The binder covers a patch of a CheW-like domain-containing protein from Desulfobacterales where strands, loops and a short helical stretch meet. Aliphatic side chains lie among charged ones there, and exposed backbone offers hydrogen bonds. All structures here are predicted, and every effect on binding is computed from them rather than measured.

Target sequence: MIIDQDDIVQLVGFRIGTKLFGANILNVREILRDPSIDTIDGAPDFVQGISRIRGQVLPIIDLGRMLGVAADSKSGEKIWVLVAQAGKRNVGYVVDSVTPIIRVKTETILPTPDIILHSMRSKYINGVCETDKGLLVMVDLNRILVDDEVNAVDKVVVK

Starting binder sequence: SRRRRYRVRVQLLDEEDGSRFRFLIELPDEGITIYIIVDEEDGEVSINVINSTVEVDEELEEELEEVIREALREYRRRRRQ

Structure prediction before any mutation:
């Protein structure tokens, strides 16, 4: 029996600095362009602040810090926020830019190299693949924050 | 007859309270994928293209609106059963 179905993965591509990443489109609930972000005194260093979206508070997470990648949005140009679920709430991940949807064949996805796997958050990396836009690192946005970090974010919201 | 210019595949990804829908729409002959959020309030439908493989022009937006209204009618019909 050979299963030869659903061999395409559809990704939301994004950049932080010069690095290209991709997240499964099913894990991105919404993409926001240049939302207002209010800083919060005493928040964890990975929390940039909060945004209010349709009456809901959305914690805003510094994804570059979480991934260990330097962001390069210094020109006052717009930022992008990828909305994904963390625990029981949505959070927003700041990225420098968003690409059009990237379609990759599952068979072209390679295991994550050992050097990347030794990063602090390697369990959220699903693999790598070469694309027309360069080497893309696949990340699982639903696993970026671990339980302790989700709890810290919950306290920032101050329910 | 040339009402529908494209062969279209529509996948409902998620629904909130019968009023906010996430659709993935594919035009397989063109290799195009479009991710949209649809809000329906008081019988009015608004379509927001979140991301796509290509830029969505006005002609494609009109086709999307027709496809989405048809998909919503089918979604509602199925839920009554």
């Amino acid at each position: 029996m050979i299963i030869d179905q659903d061999d395409i993965v559809q990704l939301v591509g994004f950049r932080i600095g010069t690095k290209l990443f991709g997240a499964n489109i099913l894990n991105v609930r919404e993409i926001l362009r240049d939302p207002s972000i209010d800083t919060i005194d005493g928040a964890p260093d990975f929390v940039q602040g909060i945004s209010r979206i349709r009456g809901q508070v959305l914690p805003i997470i510094d994804l570059g810090r979480m991934l260990g990648v330097a962001a390069d949005s210094k020109s006052g140009e717009k930022i992008w926020v990828l909305v994904a679920q963390a625990g029981k709430r949505n959070v927003g991940y700041v990225v420098d830019s968003v690409t059009p949807i990237i379609r990759v064949k599952t068979e072209t996805i390679l295991p994550t190299p050992d050097i990347i796997l030794h990063s602090m958050r390697s369990k959220y990396i699903n693999g790598v693949c070469e694309t027309d836009k360069g080497l893309l690192v696949m990340v699982d946005l639903n696993r970026i924050l671990v339980d302790d970090e989700v709890n810290a974010v919950d306290k920032v919201v101050v329910k | 007859s040339r009402r529908r210019r494209y062969r279209v595949r529509v996948q409902l990804l998620d629904e909130e309270d019968g009023s906010r829908f996430r659709f993935l729409i594919e035009l397989p002959d063109e290799g195009i994928t479009i991710y949209i959020i649809v809000d329906e309030e008081d019988g009015e439908v608004s379509i927001n293209v979140i991301n796509s493989t290509v830029e969505v022009d006005e002609e494609l937006e009109e086709e999307l609106e027709e496809v989405i209204r048809e998909a919503l009618r089918e979604y509602r019909r199925r839920r009554r059963q």

The binder presents four strands. The first two face the target's L26, R29 and E30, the third reaches from its Q10 and R103 across to I25 and E30, and the fourth runs alongside its T99 to I101. Each variant carries substitutions in the binder and is compared with the parent, the best design up to that point.

T33Y with I37H is predicted to destabilize the complex. In the parent's third strand, T33 hydrogen-bonds to the target's Q10 and R103 and rests against I101, while I37 lies against the target's E30. The variant cannot be placed reliably. Tyrosine keeps a hydroxyl but holds it much farther out, which may not suit this site, although the histidine could also be responsible.

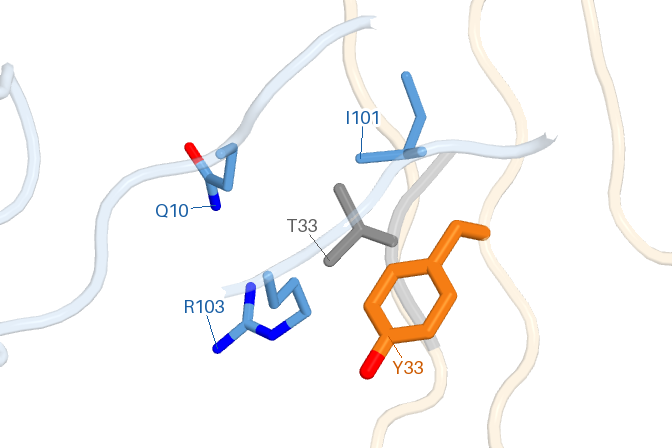
T33Y beside the target's Q10, I101 and R103, with the old side chain gray, the new one orange and target residues blue. Throughout, dashed lines are the polar contacts of just the one model drawn; the text counts only contacts that most of the models share.

Combining R20I and T53D is also predicted to destabilize the complex. The binder's R20 forms a salt bridge with the target's E30, though near the like-charged R54. T53, in a binder loop, lies against the target's I101 and R103. No dependable binding mode emerges, perhaps because an ion pair is lost or because a carboxylate arrives beside isoleucine.

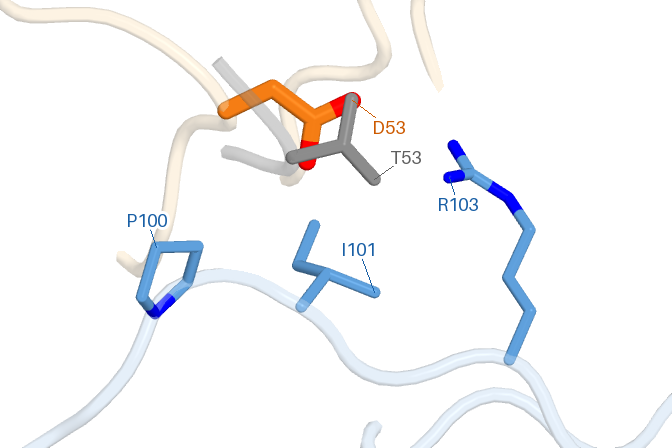
T53D with the target's P100, I101 and R103.

For R22D and T53V, the prediction is a less stable complex. The binder's second-strand R22 touches the target's R29, so reversing its charge might seem attractive, but aspartate has far less reach. Valine keeps the shape of T53 without its hydroxyl. The binder's position becomes uncertain, and the old contacts do not reveal which substitution is at fault.

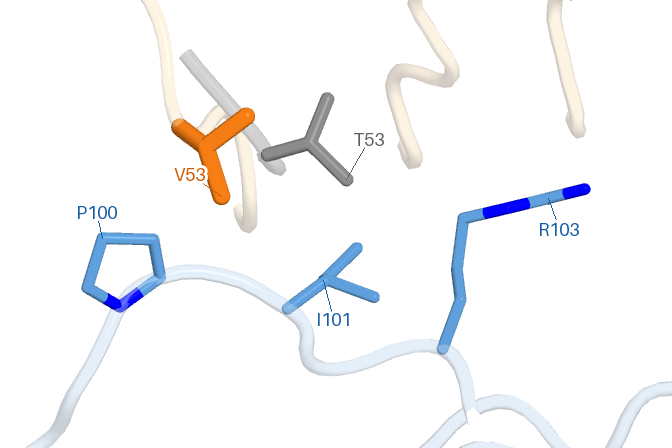
T53V, overlaid on the parent's pose, near the target's P100, I101 and R103.

E26D together with G31E is predicted to stabilize the complex. The shorter acid in the binder's second strand keeps the salt bridge to the target's R103 but gives up a hydrogen bond to Q10. The binder's E31, like the glycine before it, only grazes that arginine.

The whole binder shifts, however. Its R9 now hydrogen-bonds to the target's Q10, its D14 pairs with the target's R54, and its L13 moves from the target's L26 to E30. Its R22 also leaves the target's R29. The benefit may lie in this repositioning, and both substitutions enter the parent.

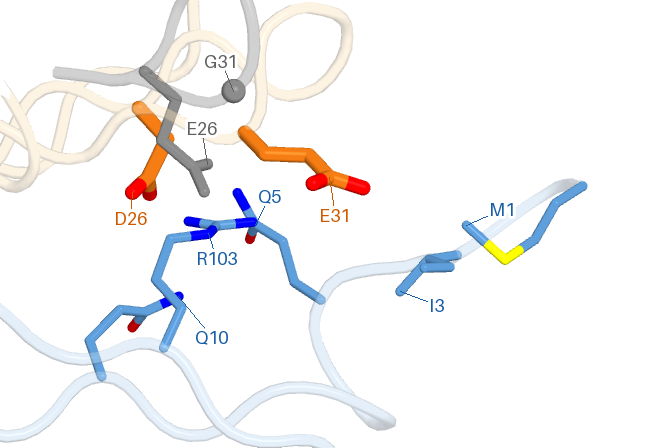
E26D and G31E with target residues including Q5, Q10 and R103.

T33I plus N51M is predicted to destabilize the complex greatly. Isoleucine cannot make the hydrogen bond from the binder's T33 to the target's R103. In the fourth strand, methionine removes the amide of N51, a residue that bonds to the backbone of the target's T99 and lies against P100 and I101. With no reliable pose remaining, one reading is that extra nonpolar surface cannot replace these polar contacts.

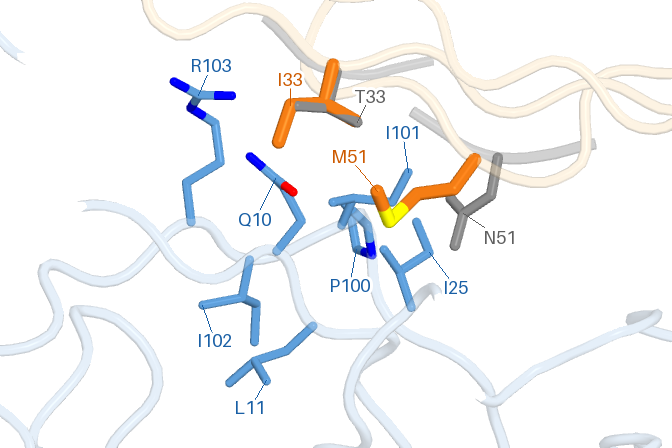
N51M and T33I, superimposed on the parent's pose, with target residues including Q10, P100, I101 and R103.

A large destabilization is predicted for E31T with S52V. The binder's E31 has little direct contact, whereas its S52 makes a backbone-to-backbone hydrogen bond with the target's I101. Valine retains the atoms needed for that bond, yet the variant finds no clear placement. A branched side chain might hinder the close approach of the chains, or losing the glutamate might matter.

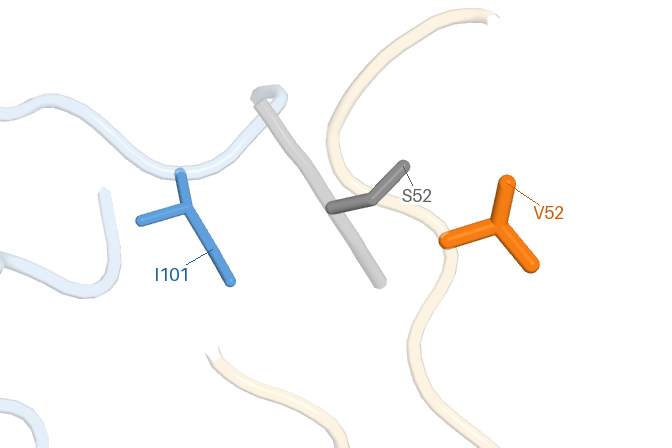
S52V, overlaid on the parent's pose, beside the target's I101.

The variant carrying F21Y, P28L and E31G is predicted to destabilize the complex. Neither F21 in the binder's second strand nor P28 in the following loop touches the target consistently, and E31G restores the starting glycine near the target's R103. The pose is unresolved. The contacts offer no explanation, though glycine's flexibility could make the third strand less well ordered.

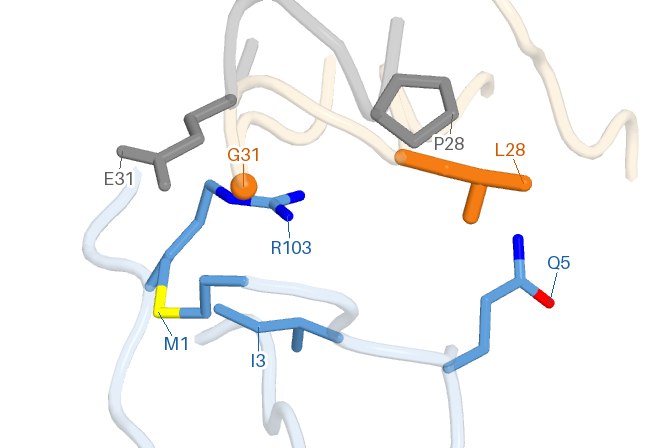
E31G and P28L, set on the parent's pose, with the target's M1, I3, Q5 and R103.

With R7S and S52E, the complex is predicted to be much less stable, and the binder has no well-defined position. Its loop residue R7 only brushes the target's Q5, which puts more suspicion on the substitution beside the target's I101. Valine and glutamate at binder position 52 have both accompanied large losses, suggesting a preference for a small side chain, although neither is tested alone.

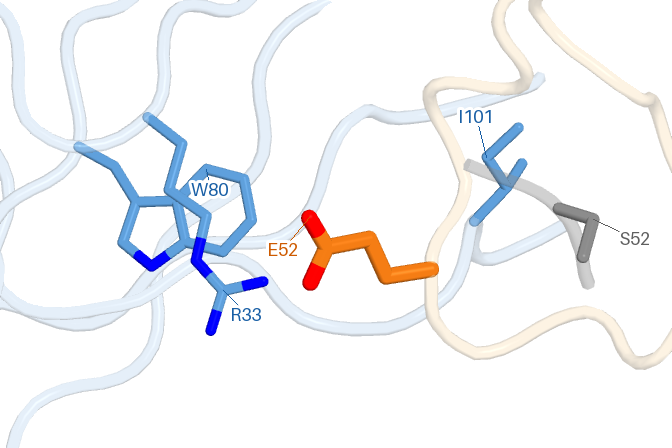
S52E, superimposed on the parent's pose, with the target's R33, W80 and I101.

E41R paired with N48E is predicted to stabilize the complex. These positions, in the binder's third and fourth strands, make no persistent contact with the target before or after, so the interface does not explain the gain. An effect on the binder's own sheet is possible. Both substitutions are carried forward.

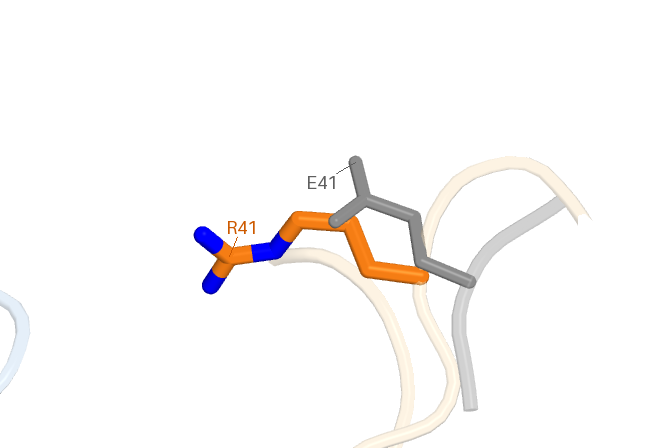
E41R, with no target residue near enough to be drawn.

R9D, R20L and Y35F together are predicted to destabilize the complex severely. The binder's first-strand R9 hydrogen-bonds to the target's Q10 and touches L26, and its R20 pairs with the target's E30. Its Y35 lies against the target's I25 and I31 while bonding to the backbone of V28, R29 and E30. Phenylalanine keeps the ring but lacks the hydroxyl. The variant has no trustworthy pose, plausibly because so much polar anchoring goes at once.

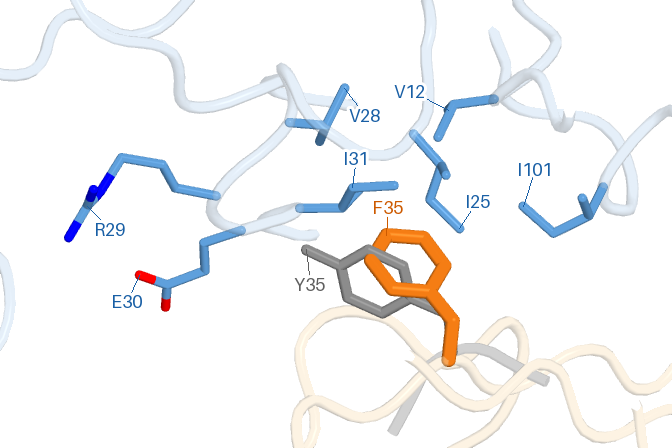
Y35F amid target residues including I25, V28, R29, E30 and I31.

Introducing D14L and R22S is predicted to make the complex far less stable. In the binder's first strand, D14 forms a salt bridge with the target's R54, which leucine merely skims. The binder's R22 by now hydrogen-bonds to the backbone of the target's I25 and V28, whereas serine makes only faint contact with R29. Arginine's reach may be valuable here, which would also fit the earlier result with aspartate.

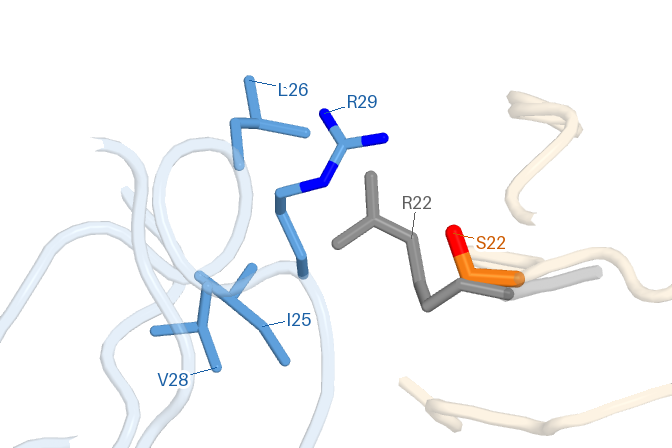
R22S with the target's I25, L26, V28 and R29.

R7L with T33E is predicted to be strongly destabilizing. The binder's R7 is peripheral, just reaching the target's I2 and Q5, while its T33 sits against the target's Q10 and I101 and bonds to R103. Glutamate could in principle pair with that arginine, but no convincing pose results. Like tyrosine and isoleucine, it may be too large for the site.

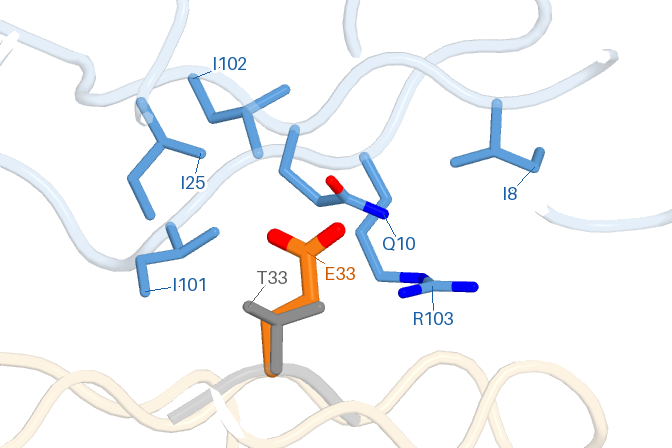
T33E, overlaid on the parent's pose, with target residues including Q10, I101 and R103.

Stabilization is predicted for L13V with T33S. The binder's S33 hydrogen-bonds to both Q10 and R103 of the target and stays against I101, consistent with a site suited to a small hydroxyl-bearing residue. Its V13 loses the contacts leucine made with the target's R29 and E30.

Elsewhere, the binder's L24 meets the target's Q10 and its R22 returns to the target's R29. The salt bridges from binder D14 to target R54 and from binder R20 to target E30 disappear, so neither seems indispensable. The pair is retained, with the credit undivided.

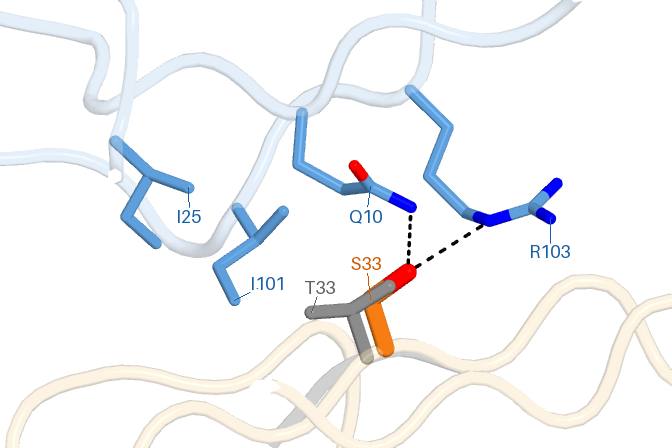
T33S with the target's Q10, I25, I101 and R103.

L24F and D26N are predicted to destabilize the complex sharply. The binder's second-strand L24 nestles against the target's Q10, I25 and L26, where a rigid ring may fit poorly. Its D26 hydrogen-bonds to the target's Q10 and forms a salt bridge with R103, and asparagine keeps the shape but removes the charge. Either change could account for the uncertain placement.

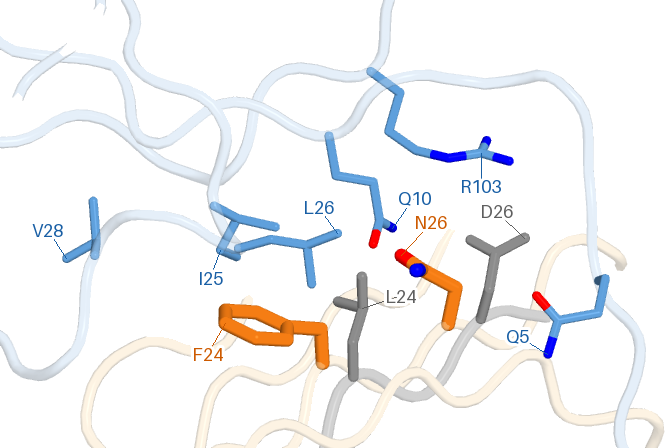
L24F and D26N with target residues including Q10, I25, L26 and R103.

P28I with I37R is predicted to stabilize the complex. The binder's P28 just reaches the target's R103, and isoleucine makes no lasting contact. Its I37, by now only brushing the target's R29, becomes an arginine lying against the target's E30, a plausible partner for a long, positive side chain.

The binder's V13 also gains contact with the target's L26, its D14 pairs with the target's R29, and its E31 makes a backbone hydrogen bond to the target's R103. Its R7 and L24 lose contact with the target's Q5 and L26, respectively. Both substitutions stay.

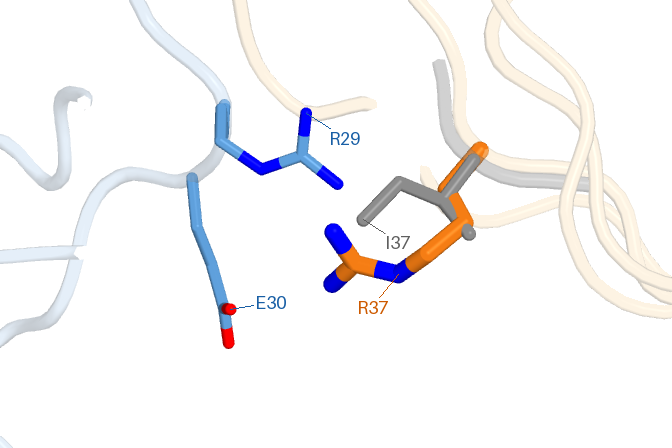
I37R beside the target's R29 and E30.

A more stable complex is predicted for Q11R, I36L and V54E. In the binder's first strand, Q11 hardly reaches the target's L26, whereas the longer arginine hydrogen-bonds to the target's Q10. Binder positions 36, in the third strand, and 54, in a loop, have no consistent target contact in either form. The new bond is the most visible explanation, but indirect effects cannot be excluded. All three are kept.

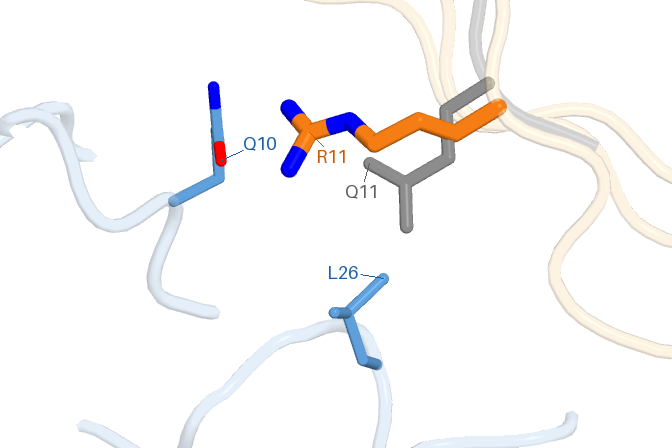
Q11R with the target's Q10 and L26.

This variant is the best overall, with a confidently modelled interface and a complex predicted to be far more stable than the starting one. It carries Q11R, L13V, E26D, P28I, G31E, T33S, I36L, I37R, E41R, N48E and V54E.

Final binder sequence: SRRRRYRVRVRLVDEEDGSRFRFLIDLIDEEISIYLRVDERDGEVSIEVINSTEEVDEELEEELEEVIREALREYRRRRRQ

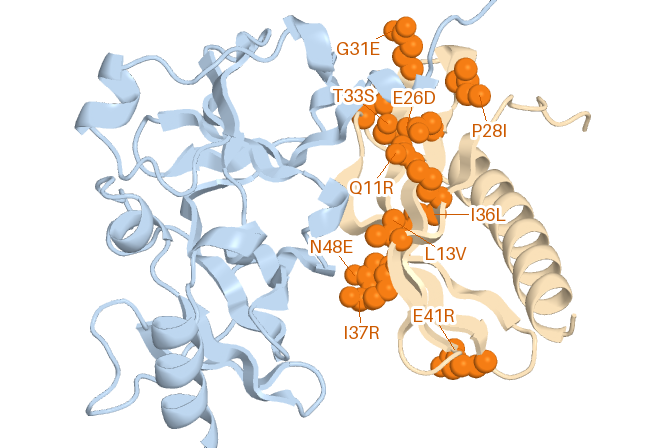
The final complex, with the target pale blue, the binder pale orange and side chains that differ from the start as orange spheres.

The predictions favor a polar network around the target's Q10 and R103, supplied by an acid at binder position 26, a small hydroxyl at 33 and an arginine at 11. Beside it, the binder's V13 and L24 give aliphatic cover to the target's L26, and its Y35 combines a ring against the target's I25 with hydrogen bonds to the backbone. The target's R29 and E30 take opposite charges from the binder's D14 and R37, with the long binder R22 tolerated alongside. Along the fourth strand and the next loop, the favored binder residues are a nonpolar I50 against the target's I31, and compact, polar N51, S52 and T53 following the target's T99 to R103.

Because substitutions always come in groups, the cautions are inferences. The predictions argue against enlarging binder positions 33 and 52, neutralizing 26, shortening 22, or removing the hydrogen-bonding groups at 35 and 51.